Student: This site has a glutamate on a helix, with hydrogen bonds from a nanobody converging on it. The target is a Roadblock/LAMTOR2 domain-containing protein from Candidatus Thorarchaeota.

Target: MVTYLHKSKIVNCGVDVKAQLNQRGLCMVISQEKLQGILSKLKSQEGVRGVVVTTLEGLPLSSDLDPETTENVAAIITSLVGKALDAVRELREGSLSFLTLDTTKGQINIAPEVNEGLILVVLKNNQ

Starting nanobody: QVQLVESGGGLVQAGGSLRLSCAASGRTSSTLYMGWFRQAPGKERDIVAAITRSGRATYYADSVKGRFTISRDNAKNTVYLQMNSLKPEDTAVYYCNAYVATGPGGGTYDSWGQGTQVTVSS

Predicted starting complex, target first:
């Protein structure tokens, strides 16, 4: 799904979201508005039941899920992405761009932006 | 709203230790993570450490790794920063932060404490 993998929009918002941890007030105002727009668009797509943005360390930056689920998704998915990055490096397969888990409930789509220190996670129902 | 009250700052010699505390009150169940930021005069406020609500994930700035430890006591809604092996460059006002979800729409805001001064003399 190109919308879920629109990396250029995530990278631009990722820089602004990272600045919140390092404090850039003007950047935070602009990025918060743009980030919410991107997340709302992703959430409105058919079958999407959750969108989480997290740092590589597992700190959730944005989520439309309840806080407990958000923390679990962030922590678990960052651990998985770390292992996937190790595998790609050790197998000399270039860089990790996207990871999908197909489950009996649907899909977990994972778009890491390692240079920006961010991971976008989209949970989808079947269909 | 979430209200934050810091304590534990002070003057300490290089190599010494301090423990900062941050007591949270109000709507703490919506907090995604809490942490500590610091600001030296004329500088931007920089993250020092953060911890999620359950303590499952933590973050440390490179400049404090191995010297500082963040922890939390959920029964008291309190987050601690144990600062060991302090250096003069750790001198700053330390602010407690809570990153709070505003509801199911994905909105968030930061809540800040009043700050506590940490001064490390050589």
């Amino acid at each position: 799904m190109v919308t879920y993998l629109h990396k250029s929009k995530i990278v631009n918002c990722g820089v602004d979201v990272k600045a919140q941890l390092n404090q850039r007030g003007l950047c935070m105002v602009i990025s918060q508005e743009k980030l919410q727009g991107i997340l709302s668009k992703l959430k409105s797509q058919e079958g999407v039941r959750g969108v989480v943005v997290t740092t590589l360390e597992g700190l959730p930056l944005s989520s439309d899920l309840d806080p407990e689920t958000t923390e679990n998704v962030a922590a678990i998915i960052t651990s998985l992405v770390g292992k996937a990055l190790d595998a790609v490096r050790e197998l000399r397969e270039g860089s990790l761009s996207f990871l999908t888990l197909d489950t009996t409930k649907g899909q977990i789509n994972i778009a890491p932006e390692v240079n920006e220190g961010l991971i976008l996670v989209v949970l989808k129902n079947n269909q | 709203q979430v209200q934050l009250v810091e304590s534990g700052g002070g003057l300490v010699q290089a190599g010494g230790s301090l423990r900062l505390s941050c007591a949270a009150s109000g709507r703490t169940s919506s907090t995604l993570y809490m942490g500590w930021f610091r600001q030296a005069p004329g500088k931007e406020r920089d993250i020092v450490a953060a911890i999620t609500r359950s303590g499952r994930a933590t973050y440390y700035a490179d400049s404090v790794k191995g010297r500082f430890t963040i922890s939390r006591d959920n029964a008291k809604n309190t987050v601690y920063l144990q600062m060991n092996s302090l250096k003069p460059e750790d001198t700053a006002v330390y602010y407690c932060n809570a990153y709070v979800a505003t509801g199911p729409g994905g909105g968030t805001y930061d809540s800040w404490g009043q700050g506590t001064q940490v001064t490390v003399s050589s």

How do they meet?

Tutor: Numbering sequentially along each chain, that glutamate is the target's Glu71, bonded to Thr52 and Ser54 in the binder's CDR2. Nearby, the binder's Tyr33, Ala50, Thr52 and Tyr59 surround target loop residue Leu59. All structures and binding outcomes here are computed, and none has been measured.

Student: Is binder Arg56 to Gly favourable or unfavourable?

Tutor: Unfavourable, by prediction. Arginine hydrogen-bonds to the target's Asn72, whereas glycine only grazes Glu71, and the pose shifts. A side chain seems useful here.

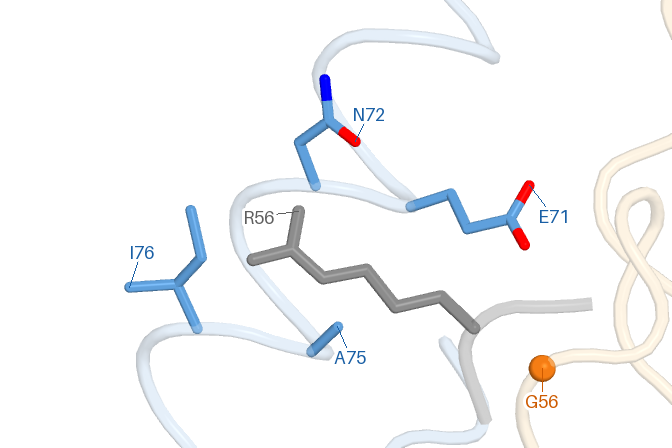
Arg56 to Gly near target Glu71, Asn72 and Ala75, with the old side chain gray, the new residue orange and the target's residues blue. In every panel, a dashed line is a polar contact in that particular model; the text counts only contacts that most of the models share.

Student: With Leu32 to Phe, does the binder hold on as well as before?

Tutor: Yes, it is predicted to hold better, and becomes the baseline. Phenylalanine keeps leucine's contacts with the target's Pro67 and Thr70 and also reaches Pro60. Aromatic faces pack well against proline rings, which may explain the gain.

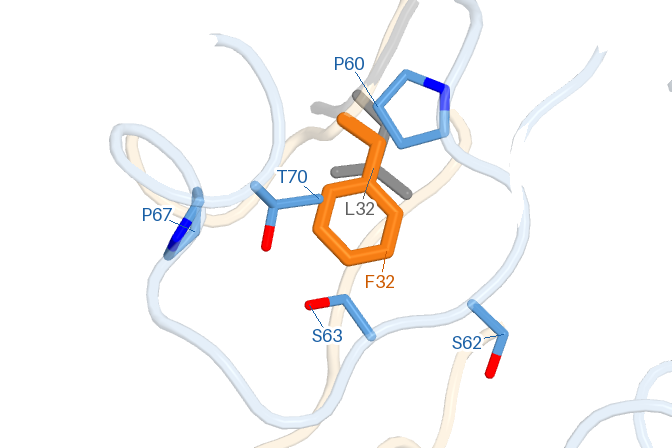
Leu32 to Phe with target Pro60, Pro67 and Thr70.

Student: Is Ser54 to Arg with Pro104 to Asp an improvement?

Tutor: No, a large predicted regression. Position 54 trades its hydrogen bonds to the target's Glu71 for a salt bridge with Glu68, and position 104 loses a faint contact with target Asp64. The binder shifts and its Phe32 loses its packing. This round cannot separate the substitutions.

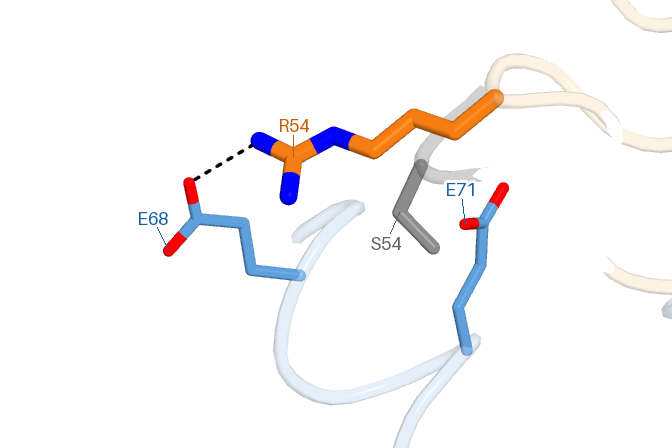
Ser54 to Arg with target Glu68 and Glu71.

Student: Should Ala50 to His with Ser54 to Asn bind worse than the baseline?

Tutor: Yes, far worse, and no reliable pose emerges. Histidine might crowd the target's Leu59, where alanine fits, or asparagine might disturb the bonds to Glu71.

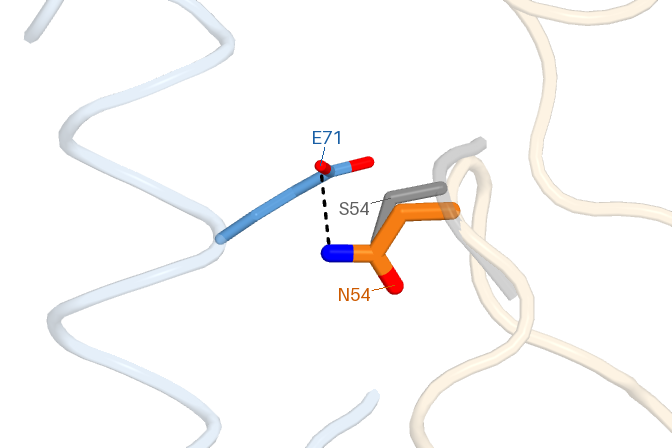
Ser54 to Asn beside target Glu71.

Student: How does Gly55 to Tyr with Tyr59 to Thr fare?

Tutor: Very unfavourably in the prediction. Tyr55, like glycine, only brushes the target's Glu71. Thr59 keeps target Leu59 but loses Glu57, and the pose moves. Either the lost ring or the lost glycine flexibility could matter.

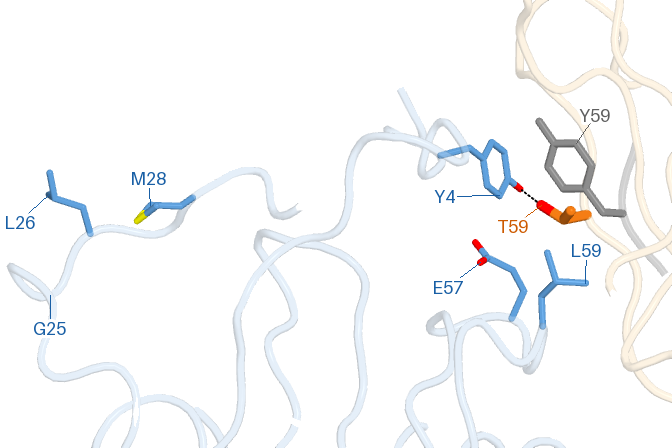
Tyr59 to Thr with target Glu57 and Leu59.

Student: Does the grip survive Tyr99 to Asn with Tyr109 to Phe?

Tutor: It is predicted to weaken. Tyr99 lies against the target's Leu61 and hydrogen-bonds to its backbone, and the shorter asparagine does neither. Position 109 loses only a marginal contact with target Gln32, so I suspect position 99, though neither is isolated.

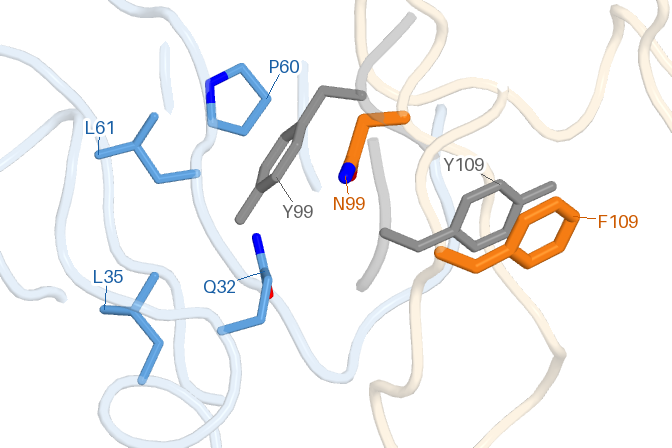
Tyr99 to Asn and Tyr109 to Phe near target Gln32 and Leu61.

Student: Does Gly106 to Thr with Thr108 to His improve binding?

Tutor: No, the prediction is a regression. His108 packs against the target's Ser63 and bonds to its backbone, but gives up a backbone hydrogen bond to Gln32. Position 106 makes only glancing contacts either way. New contacts need not repay lost ones.

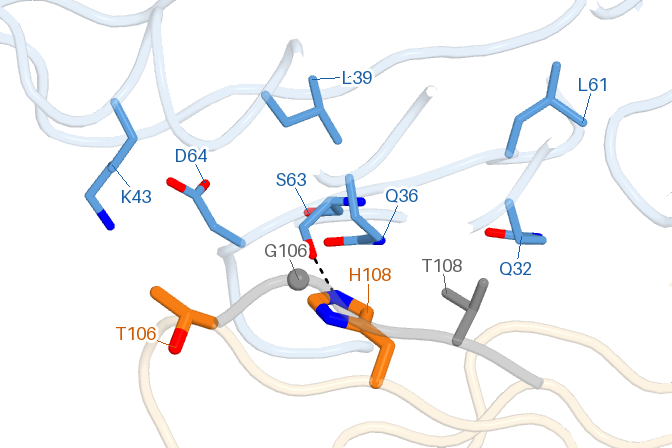
Gly106 to Thr and Thr108 to His near target Gln32, Gln36 and Ser63.

Student: Would you expect Arg56 to Leu to bind worse?

Tutor: No, it should bind better, and it becomes the baseline. Arginine bonds to the target's Asn72 and touches Ala75. Leucine gives up that bond but nestles against Glu71, Asn72 and Ala75, while the backbones of binder residues 55 and 56 bond to Glu71. Binder Tyr99 also gains a bond to target Gln32. Since glycine fares poorly, covering this helix seems to be what counts.

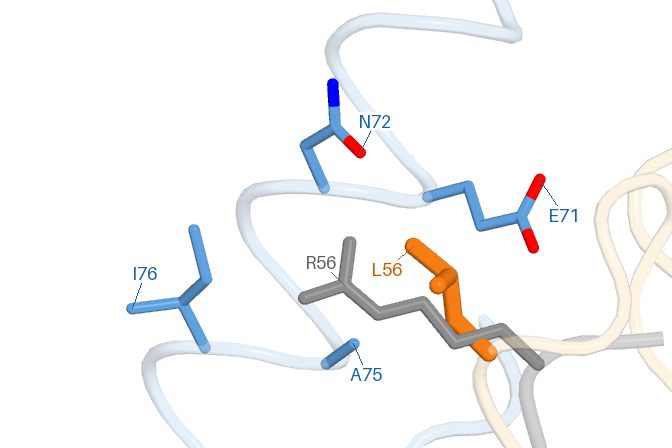
Arg56 to Leu with target Glu71, Asn72 and Ala75.

Student: Is Ser54 to Arg favourable on its own?

Tutor: It is predicted to be strongly unfavourable, with no dependable pose. Losing serine's bonds to the target's Glu71 may be the cause, but there are no new contacts to inspect.

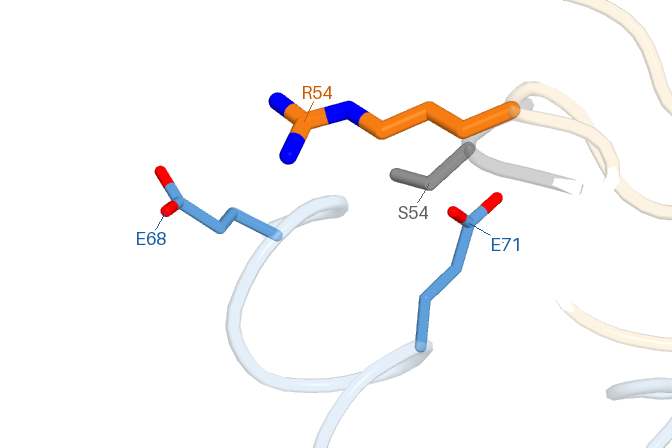
Ser54 to Arg near target Glu68 and Glu71.

Student: Does Leu56 to Phe hold on as well?

Tutor: No, far less well in the model. Of leucine's target partners, phenylalanine keeps only Ala75. The pose shifts, and binder residues 55 and 56 lose their backbone bonds to Glu71. The rigid ring probably fits badly where leucine sits snugly.

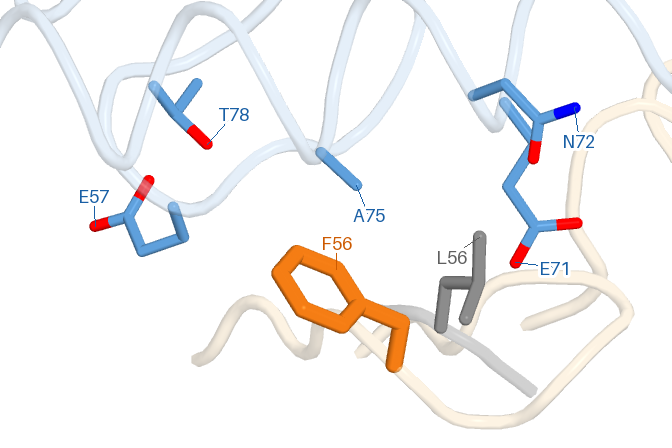
Leu56 to Phe with target Glu71, Asn72 and Ala75.

Student: Is Tyr33 to Ser an improvement?

Tutor: No, a large predicted regression, without a trustworthy pose. Tyrosine rests on the target's Leu59, and small, polar serine presumably leaves that hydrophobic surface uncovered.

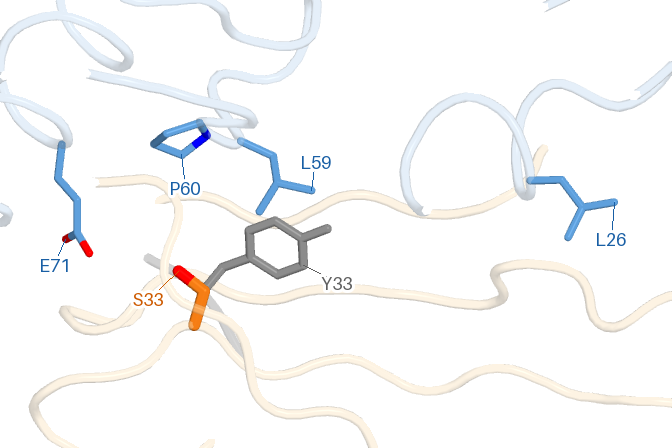
Tyr33 to Ser near target Leu59 and Pro60.

Student: Should Tyr33 to Phe with Ser54 to Arg bind worse than the baseline?

Tutor: No, it should bind better, and both carry forward. In a shifted pose, Phe33 keeps the target's Leu59 and adds Pro60. Arg54 retains the backbone bond to Glu71, lies along Glu68 and Glu71, forms a salt bridge with Glu68 and hydrogen-bonds to Asn72. Arginine fares badly in both rounds with Tyr33, so removing the hydroxyl may permit a pose that suits it. Phe33 is not tried alone, so the credit belongs to the pair.

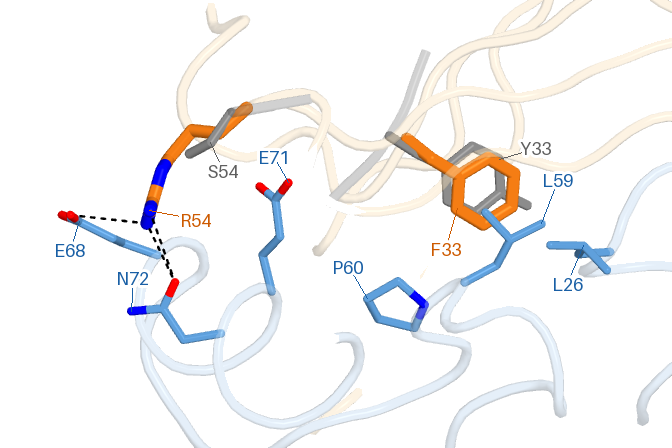
Tyr33 to Phe and Ser54 to Arg with target Leu59, Pro60, Glu68, Glu71 and Asn72.

Student: Is Gly105 to Ala favourable or unfavourable?

Tutor: Neither; the prediction looks neutral, so glycine stays. Its backbone bond to the target's Gln36 gives way to a light touch on Leu39, while binder Arg54 gains a salt bridge with Glu71. These may offset each other.

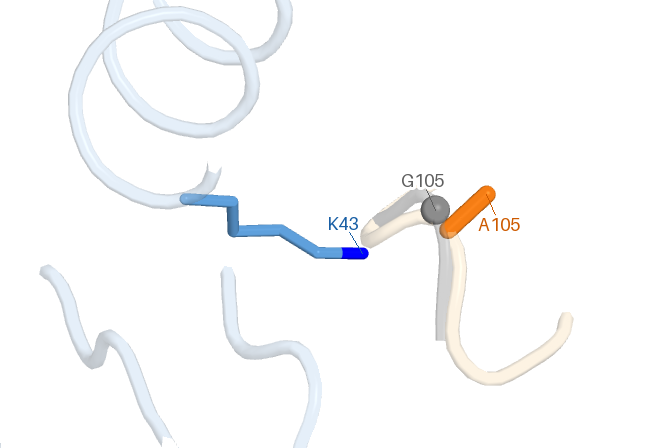
Gly105 to Ala near target Lys43.

Student: Does Leu56 to Glu hold the target as well?

Tutor: No, the predicted hold is much weaker. Glutamate still touches the target's Glu71 and Ala75, but puts negative charge beside Glu71, which likely repels it. The pose shifts, and binder residues 52, 55 and 56 lose their hydrogen bonds to Glu71. New salt bridges from binder Arg53 and Arg54 do not compensate.

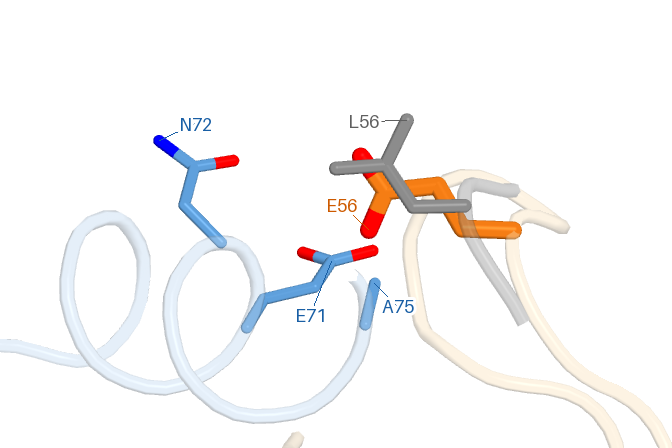
Leu56 to Glu with target Glu71, Asn72 and Ala75.

Student: Does Asp110 to Leu improve binding?

Tutor: No, it is predicted to be neither better nor worse, so aspartate stays. Neither residue contacts the target consistently, which probably explains why, although the pose moves.

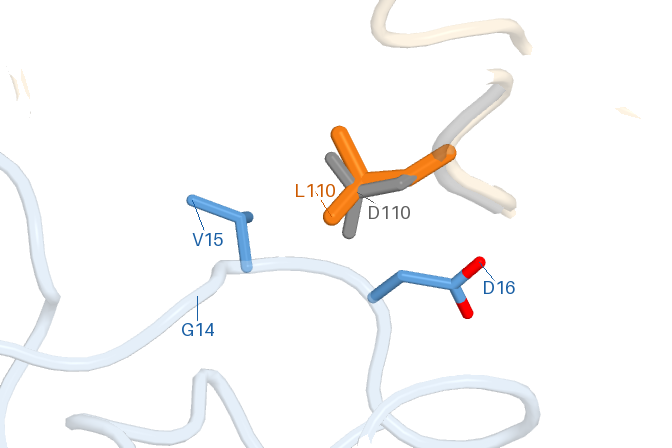
Asp110 to Leu, with the old binder laid onto the new pose, near target Gly14, Val15 and Asp16.

Student: Should Arg53 to Asn bind worse?

Tutor: No, it should bind about the same, and arginine stays. The pose shifts, but both residues merely skim the target's Glu71, so this charge seems to contribute little.

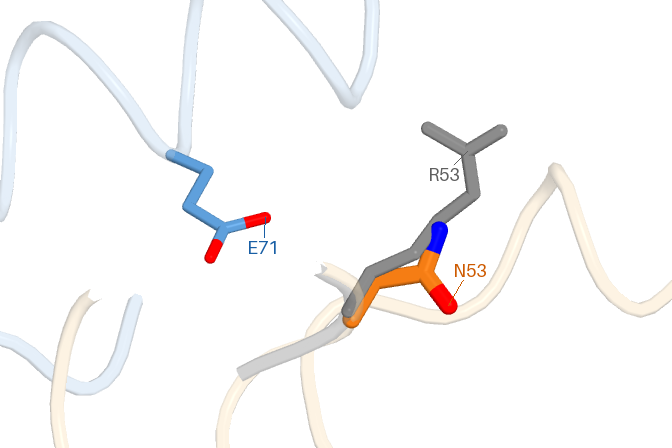
Arg53 to Asn beside target Glu71.

Student: Which design is best overall?

Tutor: The one carrying Leu32 to Phe, Tyr33 to Phe, Ser54 to Arg and Arg56 to Leu. It is predicted to bind far better than the start, with a confidently modelled interface.

Final nanobody: QVQLVESGGGLVQAGGSLRLSCAASGRTSSTFFMGWFRQAPGKERDIVAAITRRGLATYYADSVKGRFTISRDNAKNTVYLQMNSLKPEDTAVYYCNAYVATGPGGGTYDSWGQGTQVTVSS

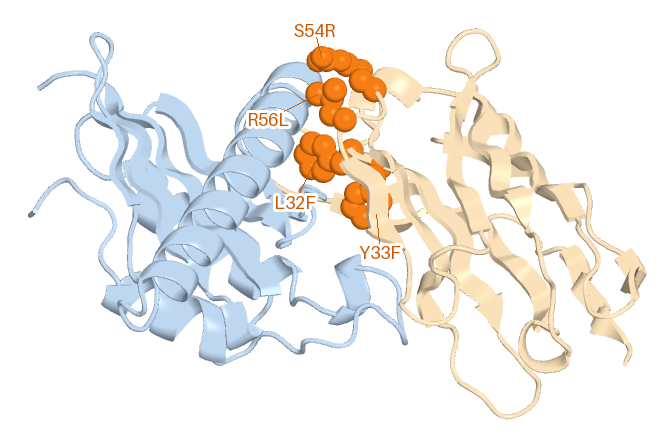
The final complex, with the target pale blue, the binder pale orange and side chains that differ from the start as orange spheres.

Student: So what does this target want from a binder?

Tutor: The predictions favor aromatic rings at binder positions 32 and 33, covering the target's Leu59, Pro60 and Thr70. They favor hydrogen bonds to Glu71 from Thr52 and the backbone of residues 54 to 56, with medium-sized, nonpolar leucine at 56 against the helix. Arginine at 54 suits the acidic Glu68, but here only alongside Phe33.

The binder's Ala50, Gly55, Tyr59, Tyr99, Gly106 and Thr108 look worth keeping, though each is changed only in a pair. Positions 53, 105 and 110 tolerate the substitutions tried. Avoid serine at 33, and avoid glycine, a bulky ring or a negative charge at 56.